The target was a SnoaL-like domain-containing protein from Actinomycetes. Its binding site combined a helical stretch, bearing both nonpolar and acidic side chains, with neighbouring strands and loops.

Target sequence: MPDATAAAVHEHVRAFNARDLDALMRGFTEDAVWITGTTTVRGHAALTELFAGAMAELLPTLTVQSLLAGTDRAACQLVETLTVAGEQRICSIAGFYELRDGRIASAKIYREGSADV

Starting nanobody (VHH), numbered sequentially along the chain: DVQLVESGGGLVQPGGSLRLSCAASGFTGVTLGTGWFRQAPGKEREFIGSIFGRGGSIFYAVSEKGRFTISRDNSKNTLYLQMNSLRPEDTAVYYCAALLFENNDFYEYWGQGTLVTVSS

Co-folded model of the target and the binder:
């Protein structure tokens, strides 16, 4: 259902911004895969490490710019604000999500400095 | 260059203990976490646990409750895995790995591994 797929992506962003790791992880299947650049993170334990580390060390905030949702797939444009060594950085993100049973089963994340012309 | 070198593996009897070490060097950017993984013959690589960069908080995979302890000596840039009450199913190659944020993305670095064999 497109509504449920969009809700799952919005809940992922909400939980991430709230630093609510338990809620965030409930949004993933047990075998979920997160792909960013050349790095692939598999399963709940490793994903928990990724998100907890990013939350603690980078102080990230995600803002949804645009979301297209199908039955069990979604594409999302996001802006991410980070703090790296006391310096704020802004990163444009495109995320492609596949859901299974209302939970994210895979995410492919493209990180770029800007898509503005 | 980022380098991770594991040591301390070997043959141990069931019920025994081993302490693994991971010497780290060449880290740049922001270290998100440094941790331990293992891969038993014919199985996928399995996360054991990790310690975060600055804060030092430790995560353990649920399956490793109570027997394994991760620690770090920042003065030696060394990560440790203390393994107690070892069982034959703990036989695996044990890897040290680090996740860094550099050049606006996430990078994963791996050591070569150290073999632990638990056998009578």
């Amino acid at each position: 259902m497109p509504d449920a797929t969009a809700a799952a992506v919005h809940e992922h962003v909400r939980a991430f911004n709230a630093r609510d790791l338990d809620a965030l992880m409930r949004g993933f299947t047990e075998d979920a895969v997160w792909i960013t650049g050349t790095t692939t993170v598999r399963g709940h334990a490793a994903l928990t490490e990724l998100f907890a580390g990013a939350m603690a060390e980078l102080l990230p905030t995600l803002t949804v710019q645009s979301l297209l949702a199908g039955t069990d797939r979604a594409a999302c444009q996001l802006v991410e604000t980070l703090t790296v060594a006391g310096e704020q950085r802004i990163c444009s993100i495109a995320g492609f999500y596949e859901l299974r049973d209302g939970r994210i089963a895979s995410a492919k994340i493209y990180r770029e400095g800007s898509a503005d012309v | 260059d980022v380098q991770l070198v594991e040591s301390g593996g070997g043959l141990v009897q069931p019920g025994g203990s081993l302490r693994l070490s991971c010497a780290a060097s060449g880290f740049t950017g922001v270290t998100l976490g440094t941790g331990w993984f293992r891969q038993a013959p014919g199985k996928e690589r399995e996360f054991i646990g990790s310690i975060f960069g600055r804060g030092g908080s430790i995560f353990y995979a649920v399956s490793e409750k109570g027997r394994f302890t991760i620690s770090r000596d920042n003065s030696k840039n060394t990560l440790y895995l203390q393994m107690n009450s070892l069982r034959p199913e703990d036989t695996a190659v044990y890897y040290c790995a680090a996740l860094l944020f550099e050049n606006n993305d996430f990078y994963e670095y791996w050591g070569q591994g150290t073999l632990v064999t638990v056998s009578s």

All structures and effects on binding came from computation rather than experiment. Each design was built on the running best, initially the starting nanobody, and compared with it.

The first design, F to R at position 106 in CDR3, was expected to reduce affinity greatly. The phenylalanine had rested against target T36, L50 and L58, and with arginine no reliable complex could be modelled. A charged group probably suited this largely nonpolar patch poorly.

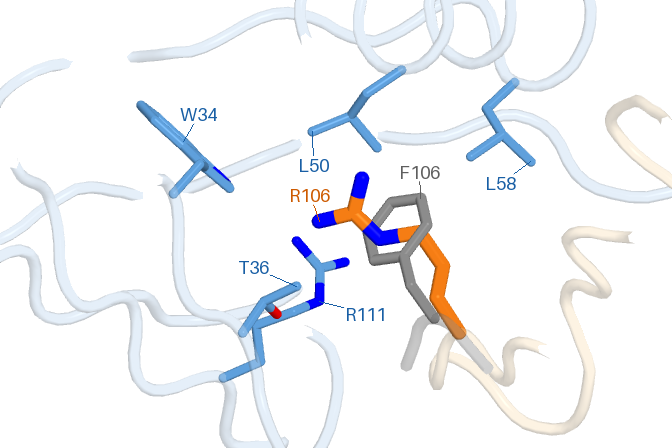
F to R at position 106, overlaid on the earlier pose, with the old side chain gray, the new one orange and target W34, T36, L50, L58 and R111 blue. Throughout, dashed lines are the polar contacts of just the one model drawn; the text follows the consensus of the predictions, so the two can differ.

Changing F to Y at position 101, also in CDR3, was expected to hurt. Both rings touched target L58, L82 and V84, so the cost may have come from placing a hydroxyl among side chains unable to hydrogen-bond with it.

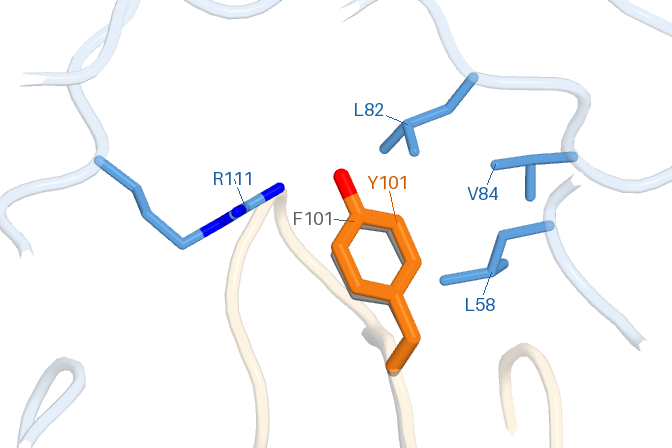
F to Y at position 101, with target L58, L82, V84 and R111.

The CDR3 substitution E to H at position 108 was expected to enhance affinity, and this design became the running best. The glutamate had only grazed target T39 and T40, whereas histidine hydrogen-bonded to target E49. Binder D105 also gained a hydrogen bond to the backbone of target G37. Removing a negative charge near E49 plausibly contributed.

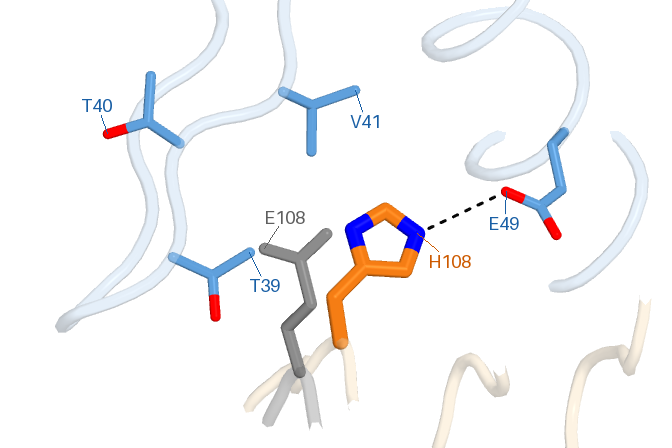
E to H at position 108, with target T39, T40, V41 and E49.

Together, F to L at position 52 in CDR2 and D to E at position 105 in CDR3 were expected to help greatly, and both were carried forward. Leucine kept the ring's contact with target E49 but not those with A52 and G53, while glutamate preserved the hydrogen bonds to target T36 and G37. Elsewhere, binder N104 gained a hydrogen bond to target R111, and binder H108 lost its bond to E49. Neither substitution could be credited alone.

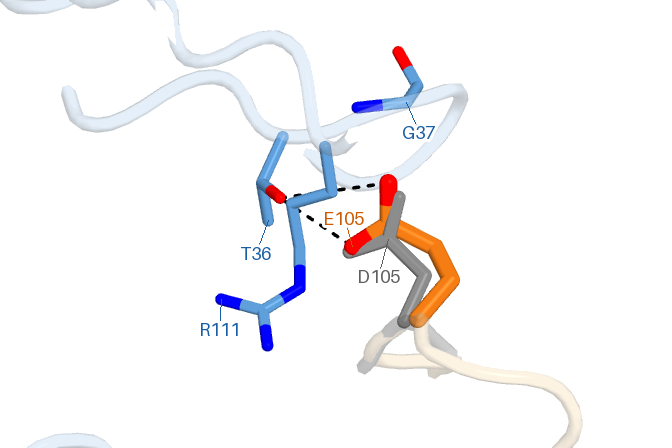
D to E at position 105, with target T36, G37 and R111.

Next, G to S at position 53 in CDR2 was expected to enhance affinity and joined the running best. Serine, like glycine, scarcely reached target E57, so the benefit may have been indirect. Its neighbours in the loop gained contacts, L52 with target A52 and R54 with target A56, perhaps because serine restricted the backbone.

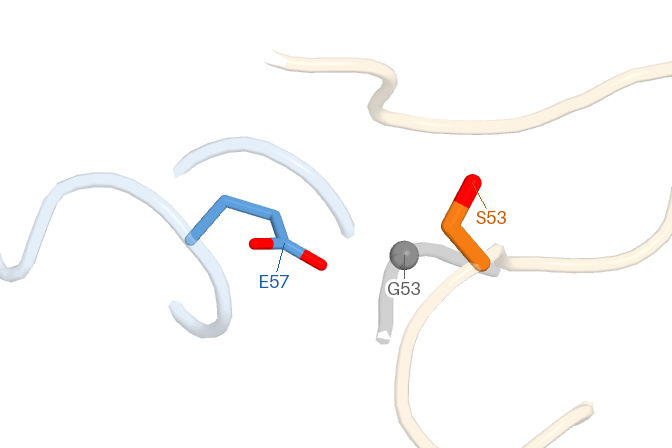
G to S at position 53, with target E57.

A design combining L to Y at position 32 in CDR1 with F to T at position 59 in CDR2 was expected to hurt badly. The leucine had lain against target G53 and A54, and the phenylalanine against target T48, E49 and A52. No dependable binding arrangement emerged. Crowding by tyrosine or the loss of the ring at 59 could have been responsible.

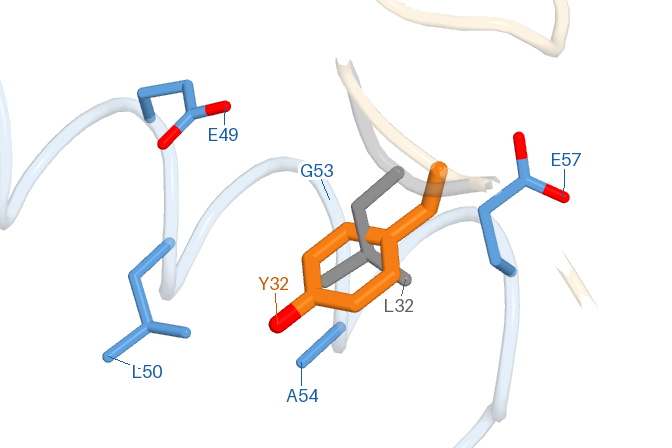
L to Y at position 32, with target E49, L50, G53, A54 and E57.

Shortening L to A at position 99 in CDR3 was expected to reduce affinity sharply. Leucine had packed against target E49 and L50, but alanine only brushed E49, and binder S50 lost its hydrogen bond to that residue. A methyl group was apparently too small to fill the space.

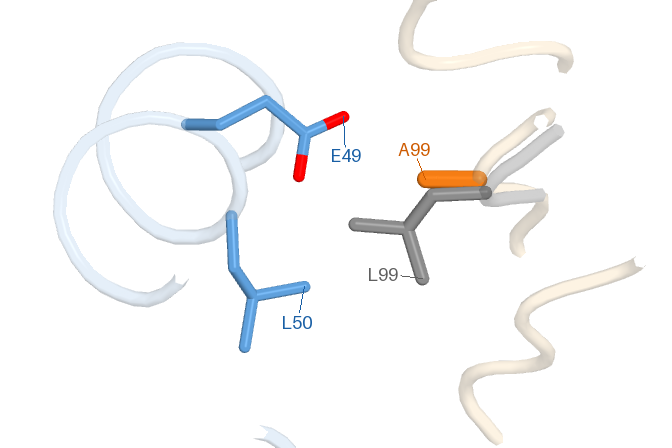
L to A at position 99, with target E49 and L50.

A large reduction in affinity was expected from R to Y at position 54 in CDR2. Tyrosine still lay against target A56 and E57, but lacked arginine's salt bridge to E57 and its hydrogen bond to the A56 backbone. Packing alone seemed unable to replace these polar interactions.

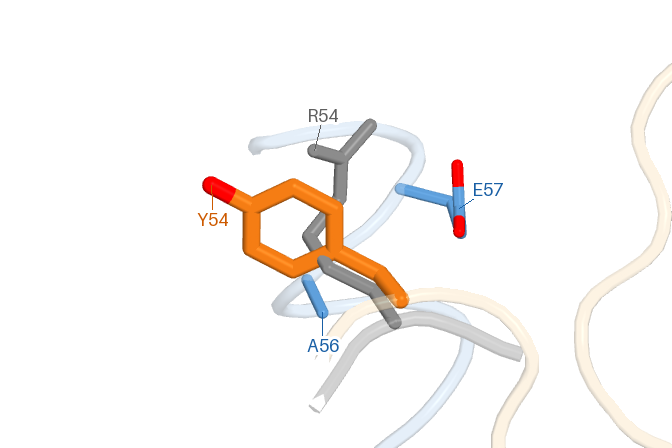
R to Y at position 54, with target A56 and E57.

Substituting N to D at position 104 in CDR3 was expected to leave affinity about the same, and it was not kept. Aspartate retained the backbone hydrogen bond to target R111, but gave up the side-chain bond to it and the contact with target C91. A new salt bridge to target R89 may have balanced those losses.

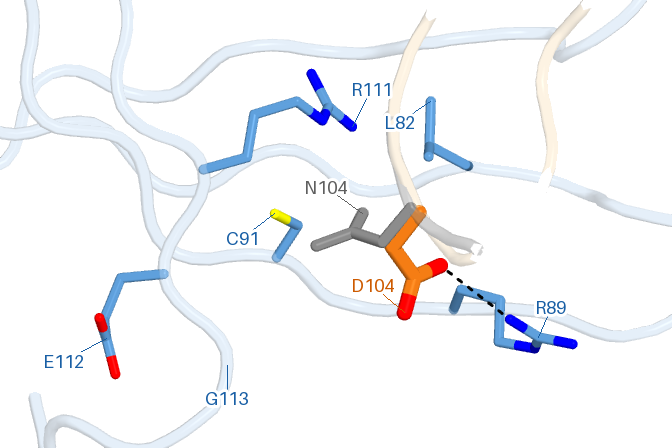
N to D at position 104, with target residues including R89, C91 and R111.

The design with F to P at position 106 was expected to hurt severely. Proline maintained contact with target T36 and L50 and the backbone hydrogen bond to T39, but no longer reached target A54, L58 or R111. The breadth of the aromatic ring appeared to matter, although proline may also have strained the loop.

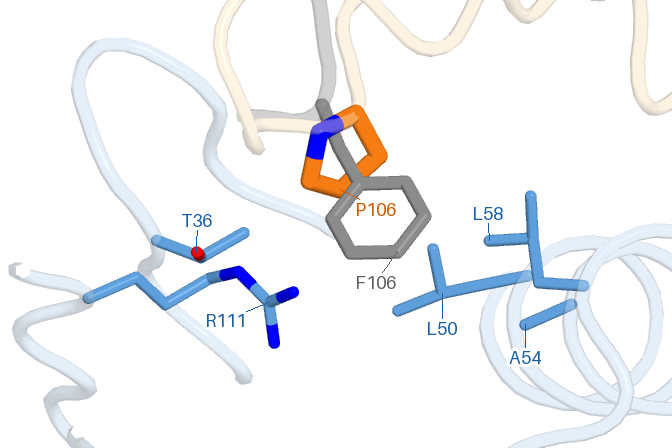
F to P at position 106, with target T36, L50, A54, L58 and R111.

Changing L to I at position 52 was expected to reduce affinity. Isoleucine still touched target E49 and A52 and added target G53, while binder F59 lost contact with E49. These contacts offered no clear explanation, though branching nearer the backbone may have disturbed the local fit.

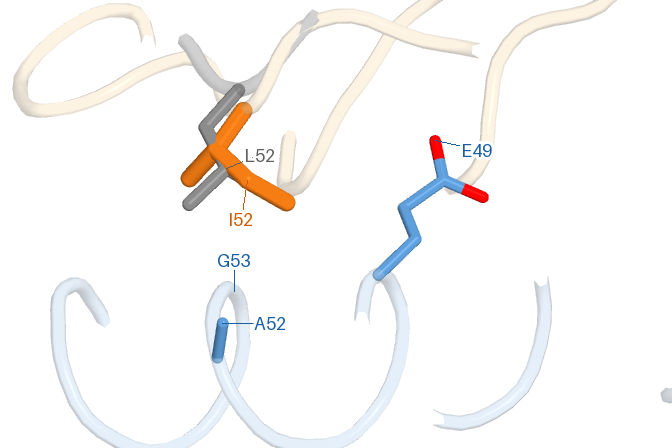
L to I at position 52, with target E49, A52 and G53.

Pairing G to F at position 33 in CDR1 with R to Q at position 54 was expected to reduce affinity greatly. The new ring met target E49, while binder L52 and L99 lost their contacts with it. Neutral glutamine could not maintain the salt bridge to target E57. Either crowding or lost charge might have accounted for the result.

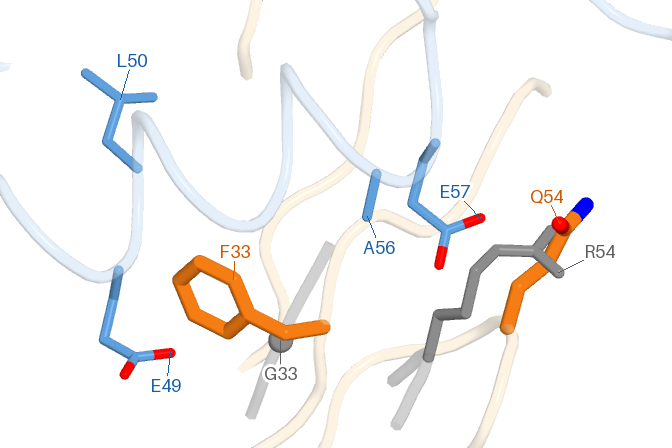
G to F at position 33 and R to Q at position 54, with target E49, L50, A56 and E57.

With F to Y at position 106, little change in affinity was expected, and the running best kept phenylalanine. Tyrosine reproduced the contacts with target T36, L50, A54, L58 and R111. Set beside arginine and proline, it suggested that this position needed an aromatic ring and had room for a hydroxyl.

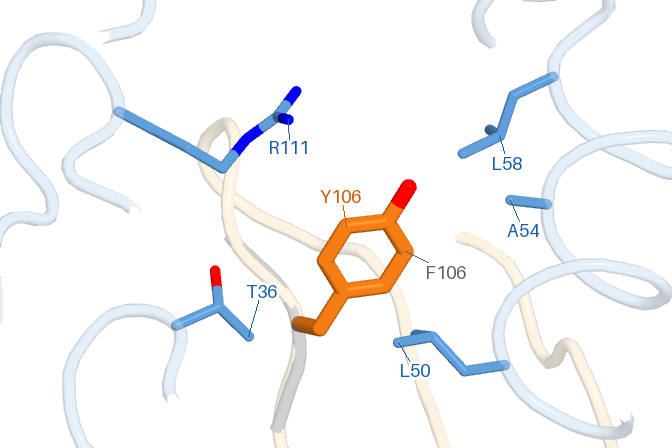
F to Y at position 106, with target T36, L50, A54, L58 and R111.

The substitution L to D at position 52 was expected to hurt greatly. Where leucine had rested on target E49 and A52, aspartate made no lasting contact, and binder R54 lost its packing against target A56 and E57. Repulsion from the acidic helix was a likely cause.

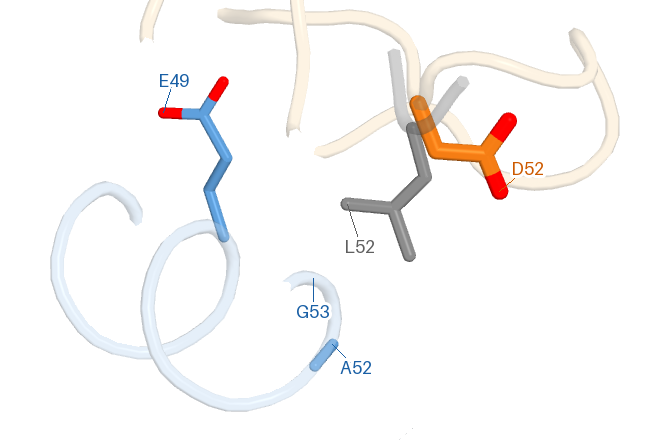
L to D at position 52, with target E49, A52 and G53.

Introducing G to L at position 33 along with S to N at position 50 in CDR2 was expected to reduce affinity steeply. Both new side chains touched target E49, but serine's hydrogen bond to it disappeared. Space around this glutamate may have been too tight for the added bulk, although the two effects were not separated.

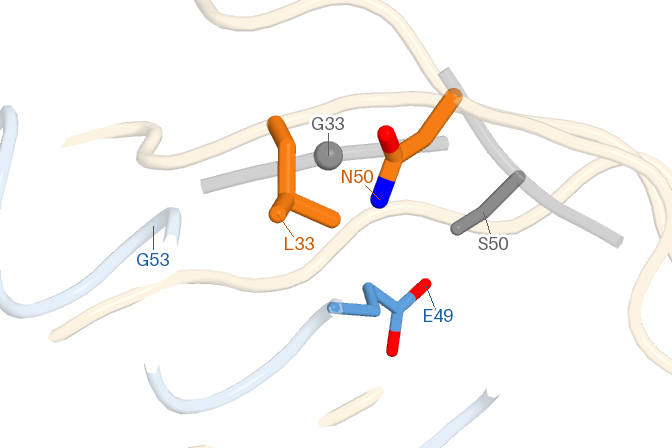
G to L at position 33 and S to N at position 50, with target E49 and G53.

For L to E at position 99, the expected loss of affinity was large. The nanobody could no longer be placed on the target with confidence. Leucine had packed against target E49 and L50, so glutamate would presumably have faced both a like charge and a nonpolar neighbour.

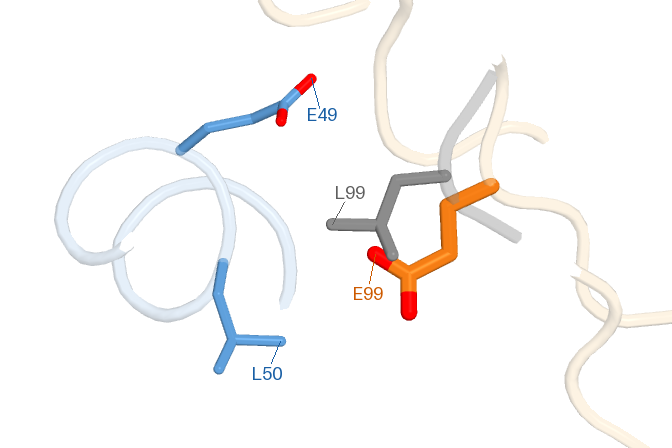
L to E at position 99, overlaid on the earlier pose, with target E49 and L50.

Combining S to D at position 53 with F to L at position 101 was expected to hurt badly. Aspartate brought a negative charge close to target E57. Leucine kept contact with target L58 but fell short of L82, V84 and R111, which the ring had reached. Repulsion and reduced packing may both have contributed.

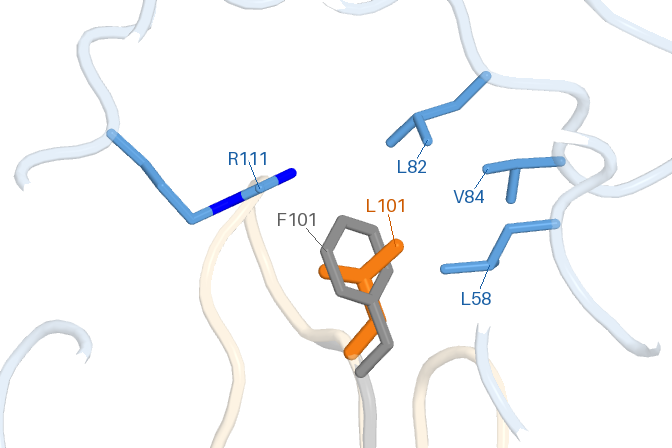
F to L at position 101, with target L58, L82, V84 and R111.

The best design overall carried F to L at position 52, G to S at position 53, D to E at position 105 and E to H at position 108. Its interface was modelled with confidence, and its predicted affinity was far above that of the starting nanobody.

Final sequence: DVQLVESGGGLVQPGGSLRLSCAASGFTGVTLGTGWFRQAPGKEREFIGSILSRGGSIFYAVSEKGRFTISRDNSKNTLYLQMNSLRPEDTAVYYCAALLFENNEFYHYWGQGTLVTVSS

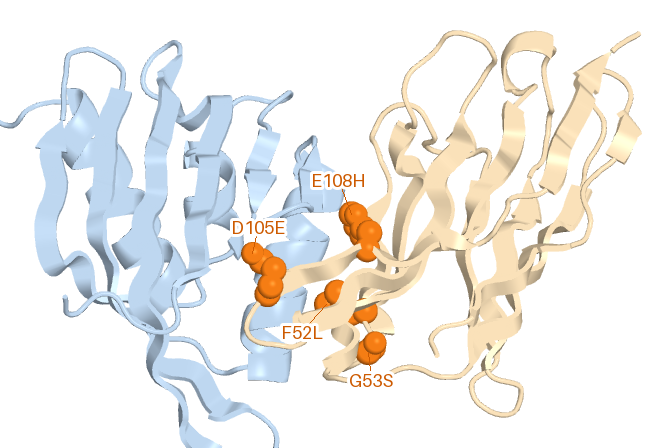
The whole final complex, with the target pale blue, the binder pale orange and the side chains that differ from the start as orange spheres.

The predictions favored a binder whose CDR3 covered the target's nonpolar surface: leucine at 99 against target L50, phenylalanine at 101 against target L58, L82 and V84, and phenylalanine or tyrosine at 106 across target T36, L50 and L58. Around these, the preferred design had E105 hydrogen-bonded to target T36 and G37 and histidine instead of glutamate at 108, while position 104 accepted asparagine or aspartate. Along the acidic helix, it had serine at 50 bonded to target E49, leucine at 52, serine at 53 and arginine at 54 paired with target E57, with binder V30, L32, F47 and F59 adding further packing.

The predictions disfavored acidic side chains facing target E49, and possibly E57, as well as shortening binder L99, adding a hydroxyl at 101, or removing the aromatic ring at 106 or the positive charge at 54. Bulky residues at binder position 33 also looked unfavorable, although they were only tried alongside other substitutions.